# Side-chain swaps in a minibinder against YtxJ

The target is the bacillithiol system redox-active protein YtxJ from the Chryseobacterium group.

Target sequence: MGFLDQFFGNSDTTENEKTSWQDLESVDEYRQALLHSFEKPVLFFKHSTTCFISKAVKKNLEKQISQSEDKHKVDLYYLDLLHFRPISNLMANDLNVSHQSPQAILIKNGEVKYNASHENIDFQNVVQALK

Starting binder, the first template: NQAQYRALLKKIDAQFARLEAMYRNGDGDEQVILNMMEENRKERAYVMEQYQKEIAREKASGISSSSAASQ

Predicted complex (target, then binder):
């Protein structure tokens, strides 16, 4: 019941505020986002635009963010895994985190505080990990 | 719920066939197409794993899905 329902069940038609992703399209942008995590927590979201699971996960995550009272506590960074694969490889090495697709990684003060993939990506849990 | 998994796997495989055709025809950025094919196969493996778990779950709960209480 649960797994596919979050991907094929009710396509939420409620109004969602557009999520303001900061695109990661260079190693320098990635490095600057890591440095920024010492000023404000950073959420990296790695996504493949052609995958069915990734599309559904992104839509659900954006809905959760739009409905969260805590969305302002973290800056959101998007990585296109199809066009910018080397940045994902750097993340895996730098952060000692196994690559997954889709994947959300929360960084605070240069440290991984949350790492989840697929159906386990949950913005409420991201917020909880800020503590 | 098993039927939904089979439908998804069919969509993933149809997409892969289209990606293979794009690769053979040079229709697009070669490296991006290869990345798409790699992600498609990873997604298929993940979905297949979830499908096998669902089969096992339904098999283990066969009595409970048509439980004496509901019949």
């Amino acid at each position: 019941m649960g797994f596919l329902d979050q991907f094929f069940g009710n396509s939420d038609t409620t109004e969602n505020e557009k999520t303001s992703w900061q695109d990661l399209e260079s190693v320098d942008e990635y490095r600057q986002a890591l440095l920024h995590s010492f000023e404000k927590p950073v959420l990296f979201f790695k996504h493949s635009t052609t995958c069915f699971i990734s599309k559904a996960v992104k839509k659900n995550l954006e809905k959760q963010i739009s409905q969260s009272e805590d969305k302002h506590k973290v800056d959101l960074y998007y990585l296109d895994l199809l066009h910018f694969r080397p940045i994902s490889n750097l993340m895996a090495n730098d952060l000692n985190v196994s690559h997954q697709s889709p994947q959300a990684i929360l960084i605070k003060n240069g440290e991984v505080k949350y790492n989840a993939s697929h159906e386990n990506i949950d913005f409420q849990n991201v917020v909880q990990a800020l503590k | 719920n098993q039927a939904q998994y089979r439908a998804l796997l069919k969509k993933i495989d149809a997409q892969f066939a289209r990606l293979e055709a794009m690769y053979r025809n040079g229709d697009g950025d070669e490296q991006v197409i290869l990345n798409m094919m790699e992600e498609n196969r990873k997604e298929r493996a993940y979905v297949m794993e979830q499908y096998q778990k669902e089969i096992a779950r339904e098999k283990a709960s066969g009595i409970s899905s048509s439980s004496a209480a509901s019949q």

All structures and outcomes described here are computed rather than measured, and real binding may differ.

## 1. Asn35→Ser

Asn35, in binder helix 2, hydrogen-bonds to the backbone of target Leu82 and rests against Leu82 and Arg85. The swap to serine is predicted to be strongly deleterious. The binder no longer has a reliable placement, perhaps because serine is too short to reach the same backbone.

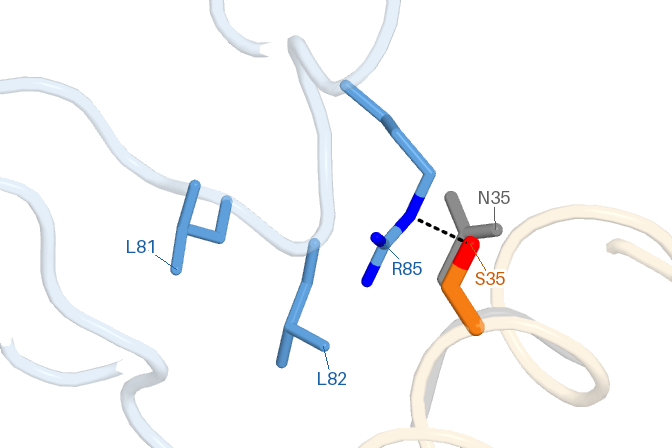
Asn35→Ser near target Leu81, Leu82 and Arg85, with the old side chain gray, the new one orange and target residues blue. Here and below, any dashes link polar atoms that lie close in one sampled model; the text goes by what most predictions agree on, which may be fewer bonds.

## 2. Val47→Ala

Alanine replaces Val47, a helix 2 residue lying against target Ile53. The predicted effect is neutral, and the template is retained. Alanine only grazes Ile53, and binder Gln15 loses its hydrogen bond to the target Thr50 backbone, suggesting that neither interaction is essential.

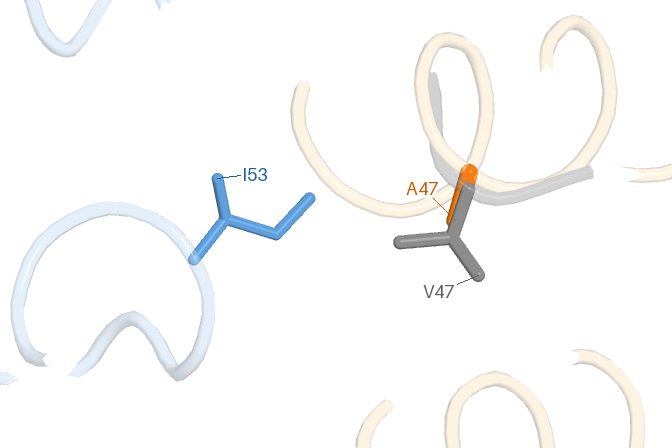
Val47→Ala beside target Ile53.

## 3. Asn35→Asp

This design puts aspartate in place of Asn35, the partner of the target Leu82 backbone. It is predicted to be strongly deleterious, with no dependable binding mode. Aspartate matches asparagine in size but lacks its side-chain hydrogen-bond donor, which probably matters more than a negative charge near target Arg85.

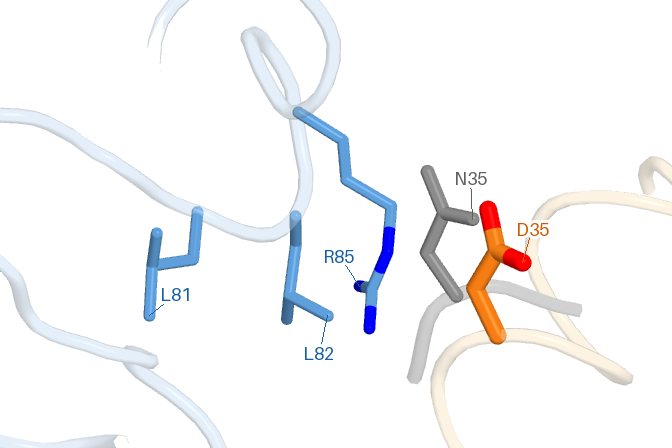
Asn35→Asp with target Leu81, Leu82 and Arg85.

## 4. Glu38→Lys

Glu38 of helix 2, which forms a salt bridge with target Arg85, becomes lysine. A strongly deleterious effect is predicted, and the binder's position becomes uncertain. Reversing the charge likely turns attraction to the arginine into repulsion.

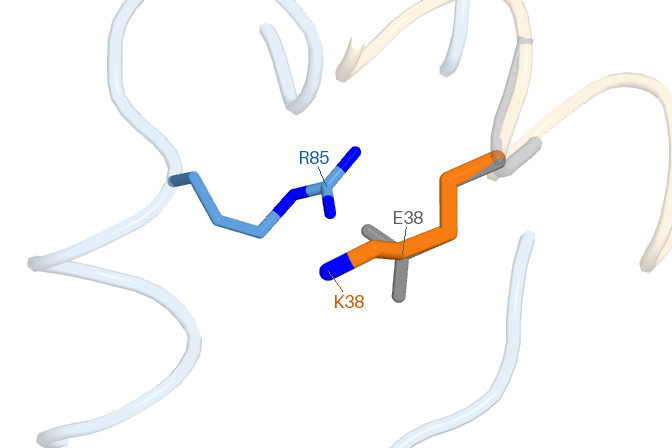
Glu38→Lys overlaid on the template pose, beside target Arg85.

## 5. Asn35→Ile

Isoleucine takes the place of Asn35 against target Leu82 and Arg85. This swap is predicted to be strongly deleterious and leaves the complex poorly defined. A branched hydrocarbon cannot supply the hydrogen bond to Leu82, and hydrophobic contact apparently does not compensate.

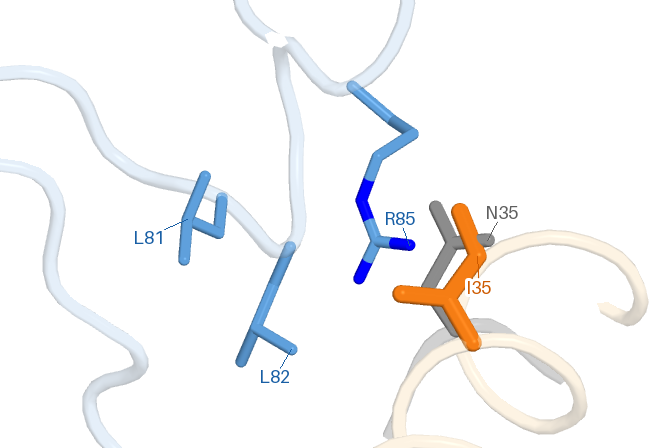
Asn35→Ile next to target Leu81, Leu82 and Arg85.

## 6. Gln4→Ile

Gln4, early in helix 1, touches target Leu4 and is changed to isoleucine. The swap is predicted to be neutral and is not kept. Isoleucine also touches Leu4, so this contact seems to gain little from a more hydrophobic partner.

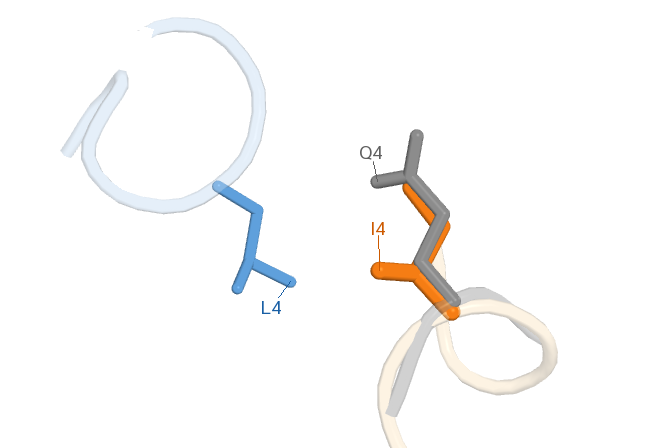
Gln4→Ile beside target Leu4.

## 7. Lys42→Glu/Glu43→His

In helix 2, glutamate replaces Lys42, which sits near the like-charged target Arg85. Histidine replaces Glu43, which contacts target Cys51, Phe52 and Ile53 and hydrogen-bonds to the backbone of Phe52 and Ile53. Together the swaps are predicted to be strongly deleterious. No trustworthy pose emerges; losing the Glu43 hydrogen bonds is a plausible cause, although this design does not separate the swaps.

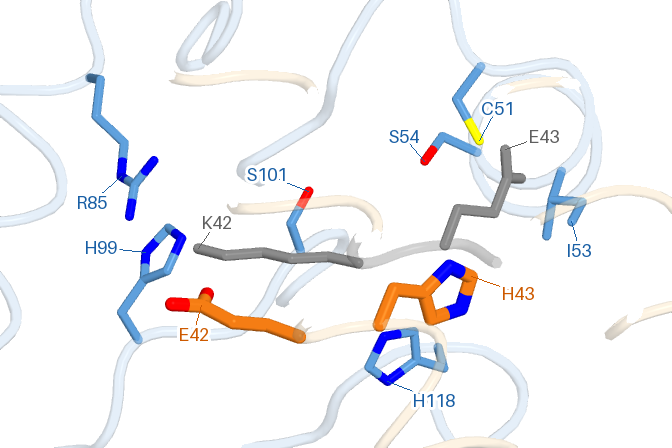
Lys42→Glu/Glu43→His among target Cys51, Ile53, Ser54, Arg85, His99, Ser101 and His118.

## 8. Glu43→Ile

Here only Glu43, the partner of the target Phe52 and Ile53 backbone, changes, becoming isoleucine. The prediction is strongly deleterious, and the binder cannot be placed reliably. Backbone NH groups near the start of a target helix probably favor a carboxylate, which a nonpolar side chain cannot imitate.

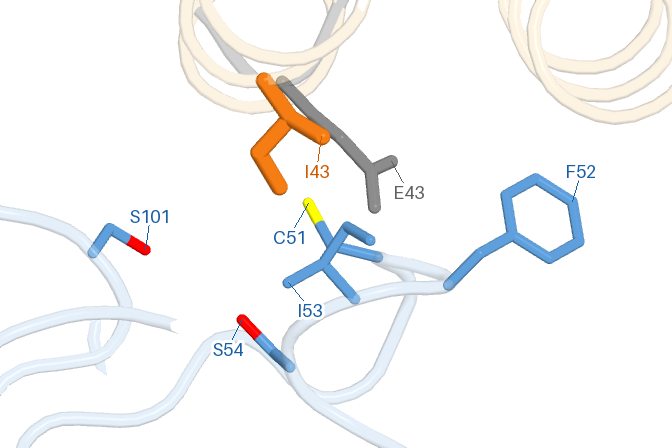
Glu43→Ile overlaid on the template pose, with target Cys51, Phe52, Ile53, Ser54 and Ser101.

## 9. Met36→Leu

Met36 of helix 2, nestled against target Thr50 and Leu82, is swapped for leucine. Though chemically conservative, the change is predicted to be strongly deleterious. No clear interface remains to explain this, but methionine's long, flexible chain may fit where branched leucine does not.

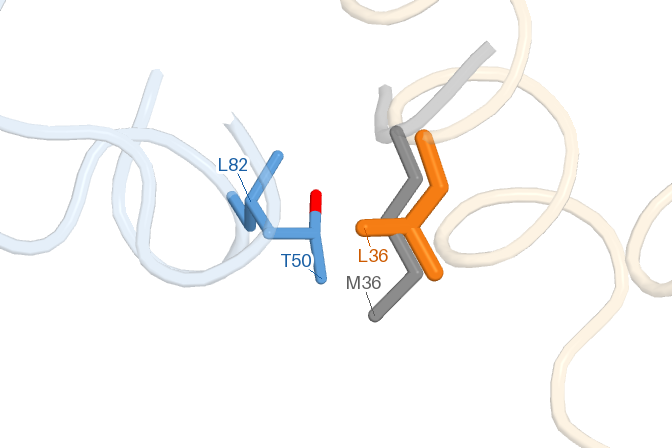
Met36→Leu with target Thr50 and Leu82.

## 10. Gln50→Val

Valine replaces Gln50, which meets target Phe3 from helix 2. A neutral outcome is predicted, so the template stands. Valine preserves the Phe3 contact, which apparently does not depend on the glutamine amide.

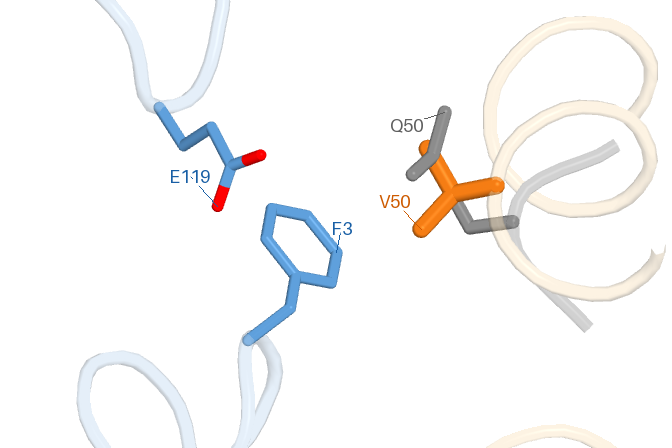
Gln50→Val near target Phe3 and Glu119.

## 11. Gln15→Arg/Gln50→Lys

Gln15 of helix 1, which touches target Phe52 and hydrogen-bonds to the Thr50 backbone, becomes arginine. Binder Gln50, against target Phe3, becomes lysine. The pair is predicted to be strongly deleterious, leaving no credible pose. Arginine's bulk or the added positive charge may be responsible, but neither swap is tested alone.

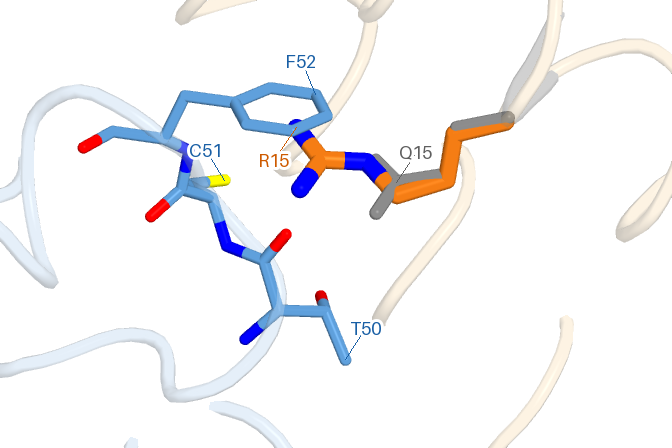
Gln15→Arg overlaid on the template pose, near target Thr50, Cys51 and Phe52.

## 12. Tyr46→Arg

Arginine replaces Tyr46, a helix 2 residue that lies against target Phe3 and His118 and hydrogen-bonds to Glu119. The predicted effect is strongly deleterious, and the binding mode is unresolved. Arginine could in principle pair with Glu119, so the result suggests that aromatic packing matters here.

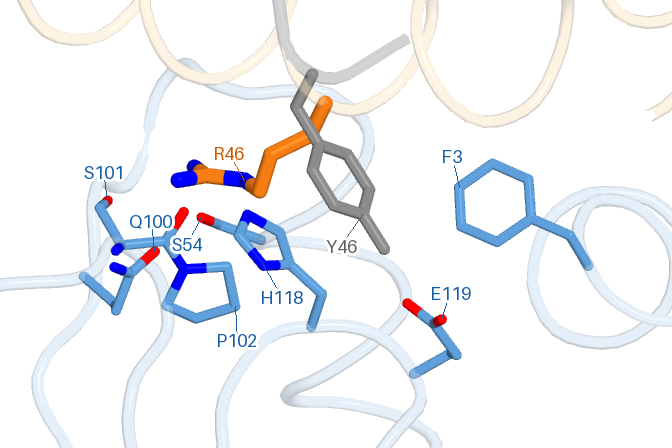
Tyr46→Arg overlaid on the template pose, among target residues including Phe3, His118 and Glu119.

## 13. Leu19→Phe

Leu19 of helix 1, which has no consistent contact with the target, becomes phenylalanine. The swap is predicted to be beneficial, and this design becomes the template. Phe19 reaches target Thr50, so the larger ring probably extends the packed surface.

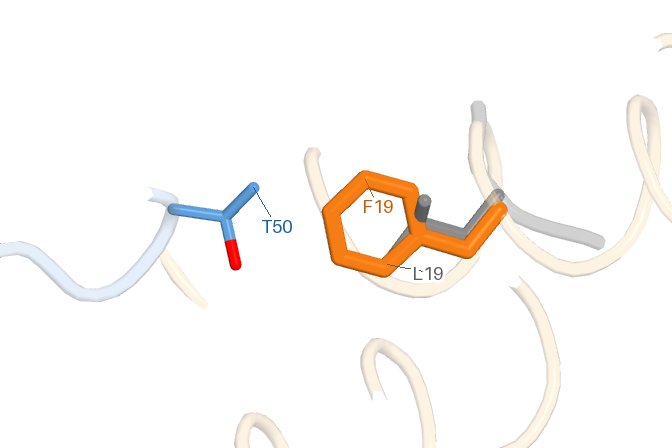
Leu19→Phe beside target Thr50.

## 14. Tyr5→His/Glu43→Phe

Histidine replaces Tyr5, which touches target Phe3 and Leu4 from helix 1, while phenylalanine replaces Glu43 at the backbone of target Phe52 and Ile53. This combination is predicted to be strongly deleterious, with the binder's placement in doubt. As in design 8, losing the carboxylate may suffice; the effect of His5 is unknown.

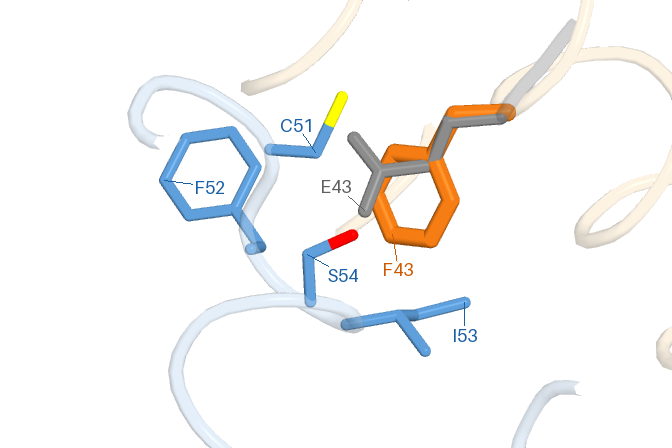
Glu43→Phe overlaid on the template pose, with target Cys51, Phe52, Ile53 and Ser54.

## 15. Asn35→Tyr/Tyr46→Ala

Asn35, hydrogen-bonded to target Leu82, becomes tyrosine. Binder Tyr46, which in this template contacts target Phe3, Ile53, His118 and Glu119, becomes alanine. A strongly deleterious outcome is predicted, without a convincing complex. Either the lost amide at 35 or the lost ring at 46 could account for it.

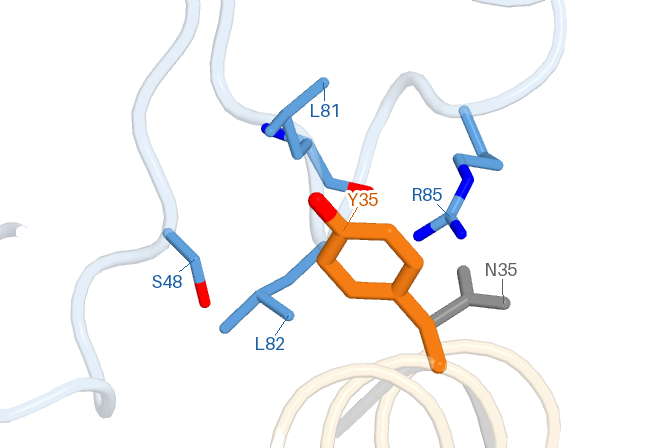
Asn35→Tyr overlaid on the template pose, near target Ser48, Leu81, Leu82 and Arg85.

## 16. Gln15→Asn/Lys42→Glu

Gln15, in contact with target Thr50 and Phe52, is shortened to asparagine, and binder Lys42, near target Arg85, becomes glutamate. The pair is predicted to be beneficial, and both swaps join Phe19 in the template.

Asn15 keeps the Phe52 contact but gives up the hydrogen bond to Thr50. Glu42 forms a salt bridge with Arg85, and binder Glu39 gains contact with target Leu81. Replacing repulsion with attraction is a plausible explanation, though neither swap is isolated. The result also points toward His43 as the liability in design 7.

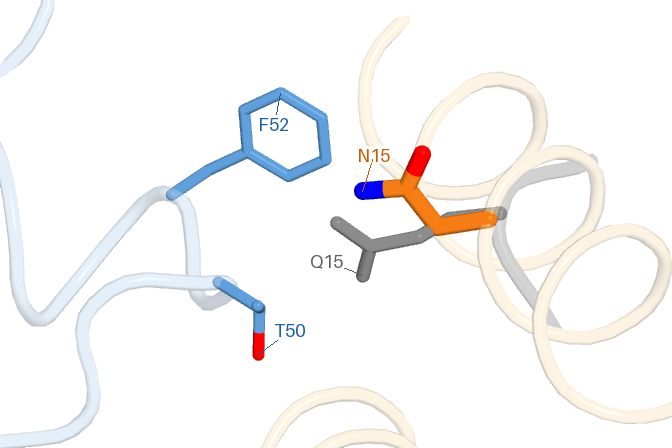
Gln15→Asn with target Thr50 and Phe52.

## 17. Glu39→Lys

Lysine replaces Glu39 of helix 2, which touches target Ser48, Leu81 and Leu82, forms a salt bridge with Arg85 and hydrogen-bonds to Ser101. This reversal is predicted to be strongly deleterious. Lys39 retains the packing but hydrogen-bonds to target His99 instead of Ser101, and its positive charge lies near Arg85. Repulsion in place of the salt bridge likely drives the loss.

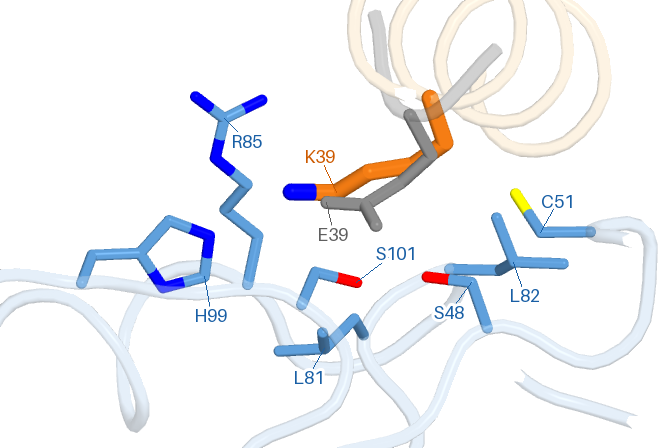
Glu39→Lys among target residues including Ser48, Arg85, His99 and Ser101.

## 18. Asn1→Arg/Glu39→Gln

Asn1, in the binder's N-terminal loop and without a persistent target contact, becomes arginine. Glu39, the partner of target Arg85 and Ser101, becomes glutamine. The swaps are predicted to be deleterious and are not kept. Arg1 just brushes target Leu4, while Gln39 keeps the packing and the Ser101 hydrogen bond but loses the salt bridge. The milder loss than with lysine fits a preference for negative charge at 39, although Arg1 may contribute.

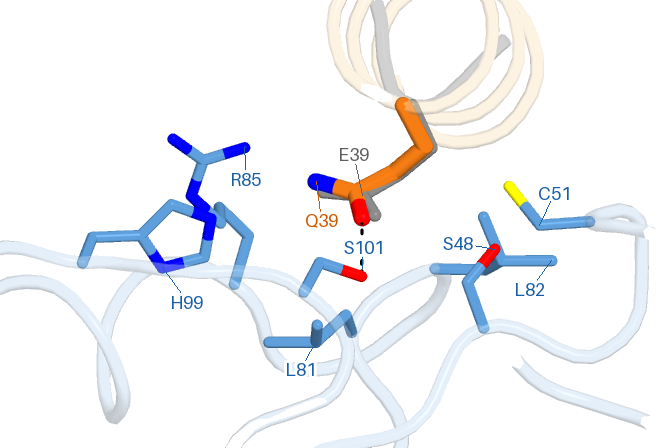
Glu39→Gln among target residues including Ser48, Leu82, Arg85 and Ser101.

## Final design and target preferences

The best design is design 16, carrying Gln15→Asn/Leu19→Phe/Lys42→Glu. Relative to the start, these swaps are together predicted to be strongly beneficial, and the interface is modelled with confidence.

Final sequence: NQAQYRALLKKIDANFARFEAMYRNGDGDEQVILNMMEENREERAYVMEQYQKEIAREKASGISSSSAASQ

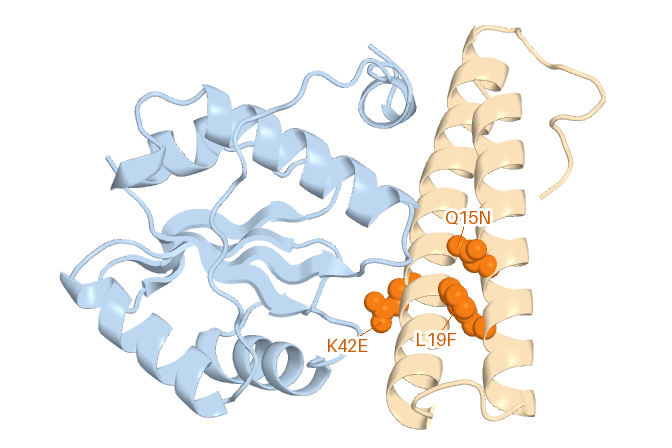
The final complex, with the target pale blue, the binder pale orange and the side chains from Gln15→Asn/Leu19→Phe/Lys42→Glu as orange spheres.

The predictions favor a binder whose helix 2 combines acidic side chains with precise backbone recognition. Glutamates at 38, 39 and 42 pair with target Arg85. Binder Asn35 offers an amide to the target Leu82 backbone, and binder Glu43 a carboxylate to the backbone of target Phe52 and Ile53.

For packing, the predictions favor flexible methionine at 36 and phenylalanine at 19 against target Thr50, and tyrosine at 46 against target Phe3 and His118. Helix 1 also covers target Phe3, Leu4, Phe8 and Phe52 through binder positions 5, 8, 11, 12 and 15. Positions 4, 47 and 50 tolerate the single swaps tried, without gain. The predictions argue against positive charge near target Arg85, against leucine at 36, and against giving up the amide at 35, the carboxylate at 43 or the aromatic ring at 46.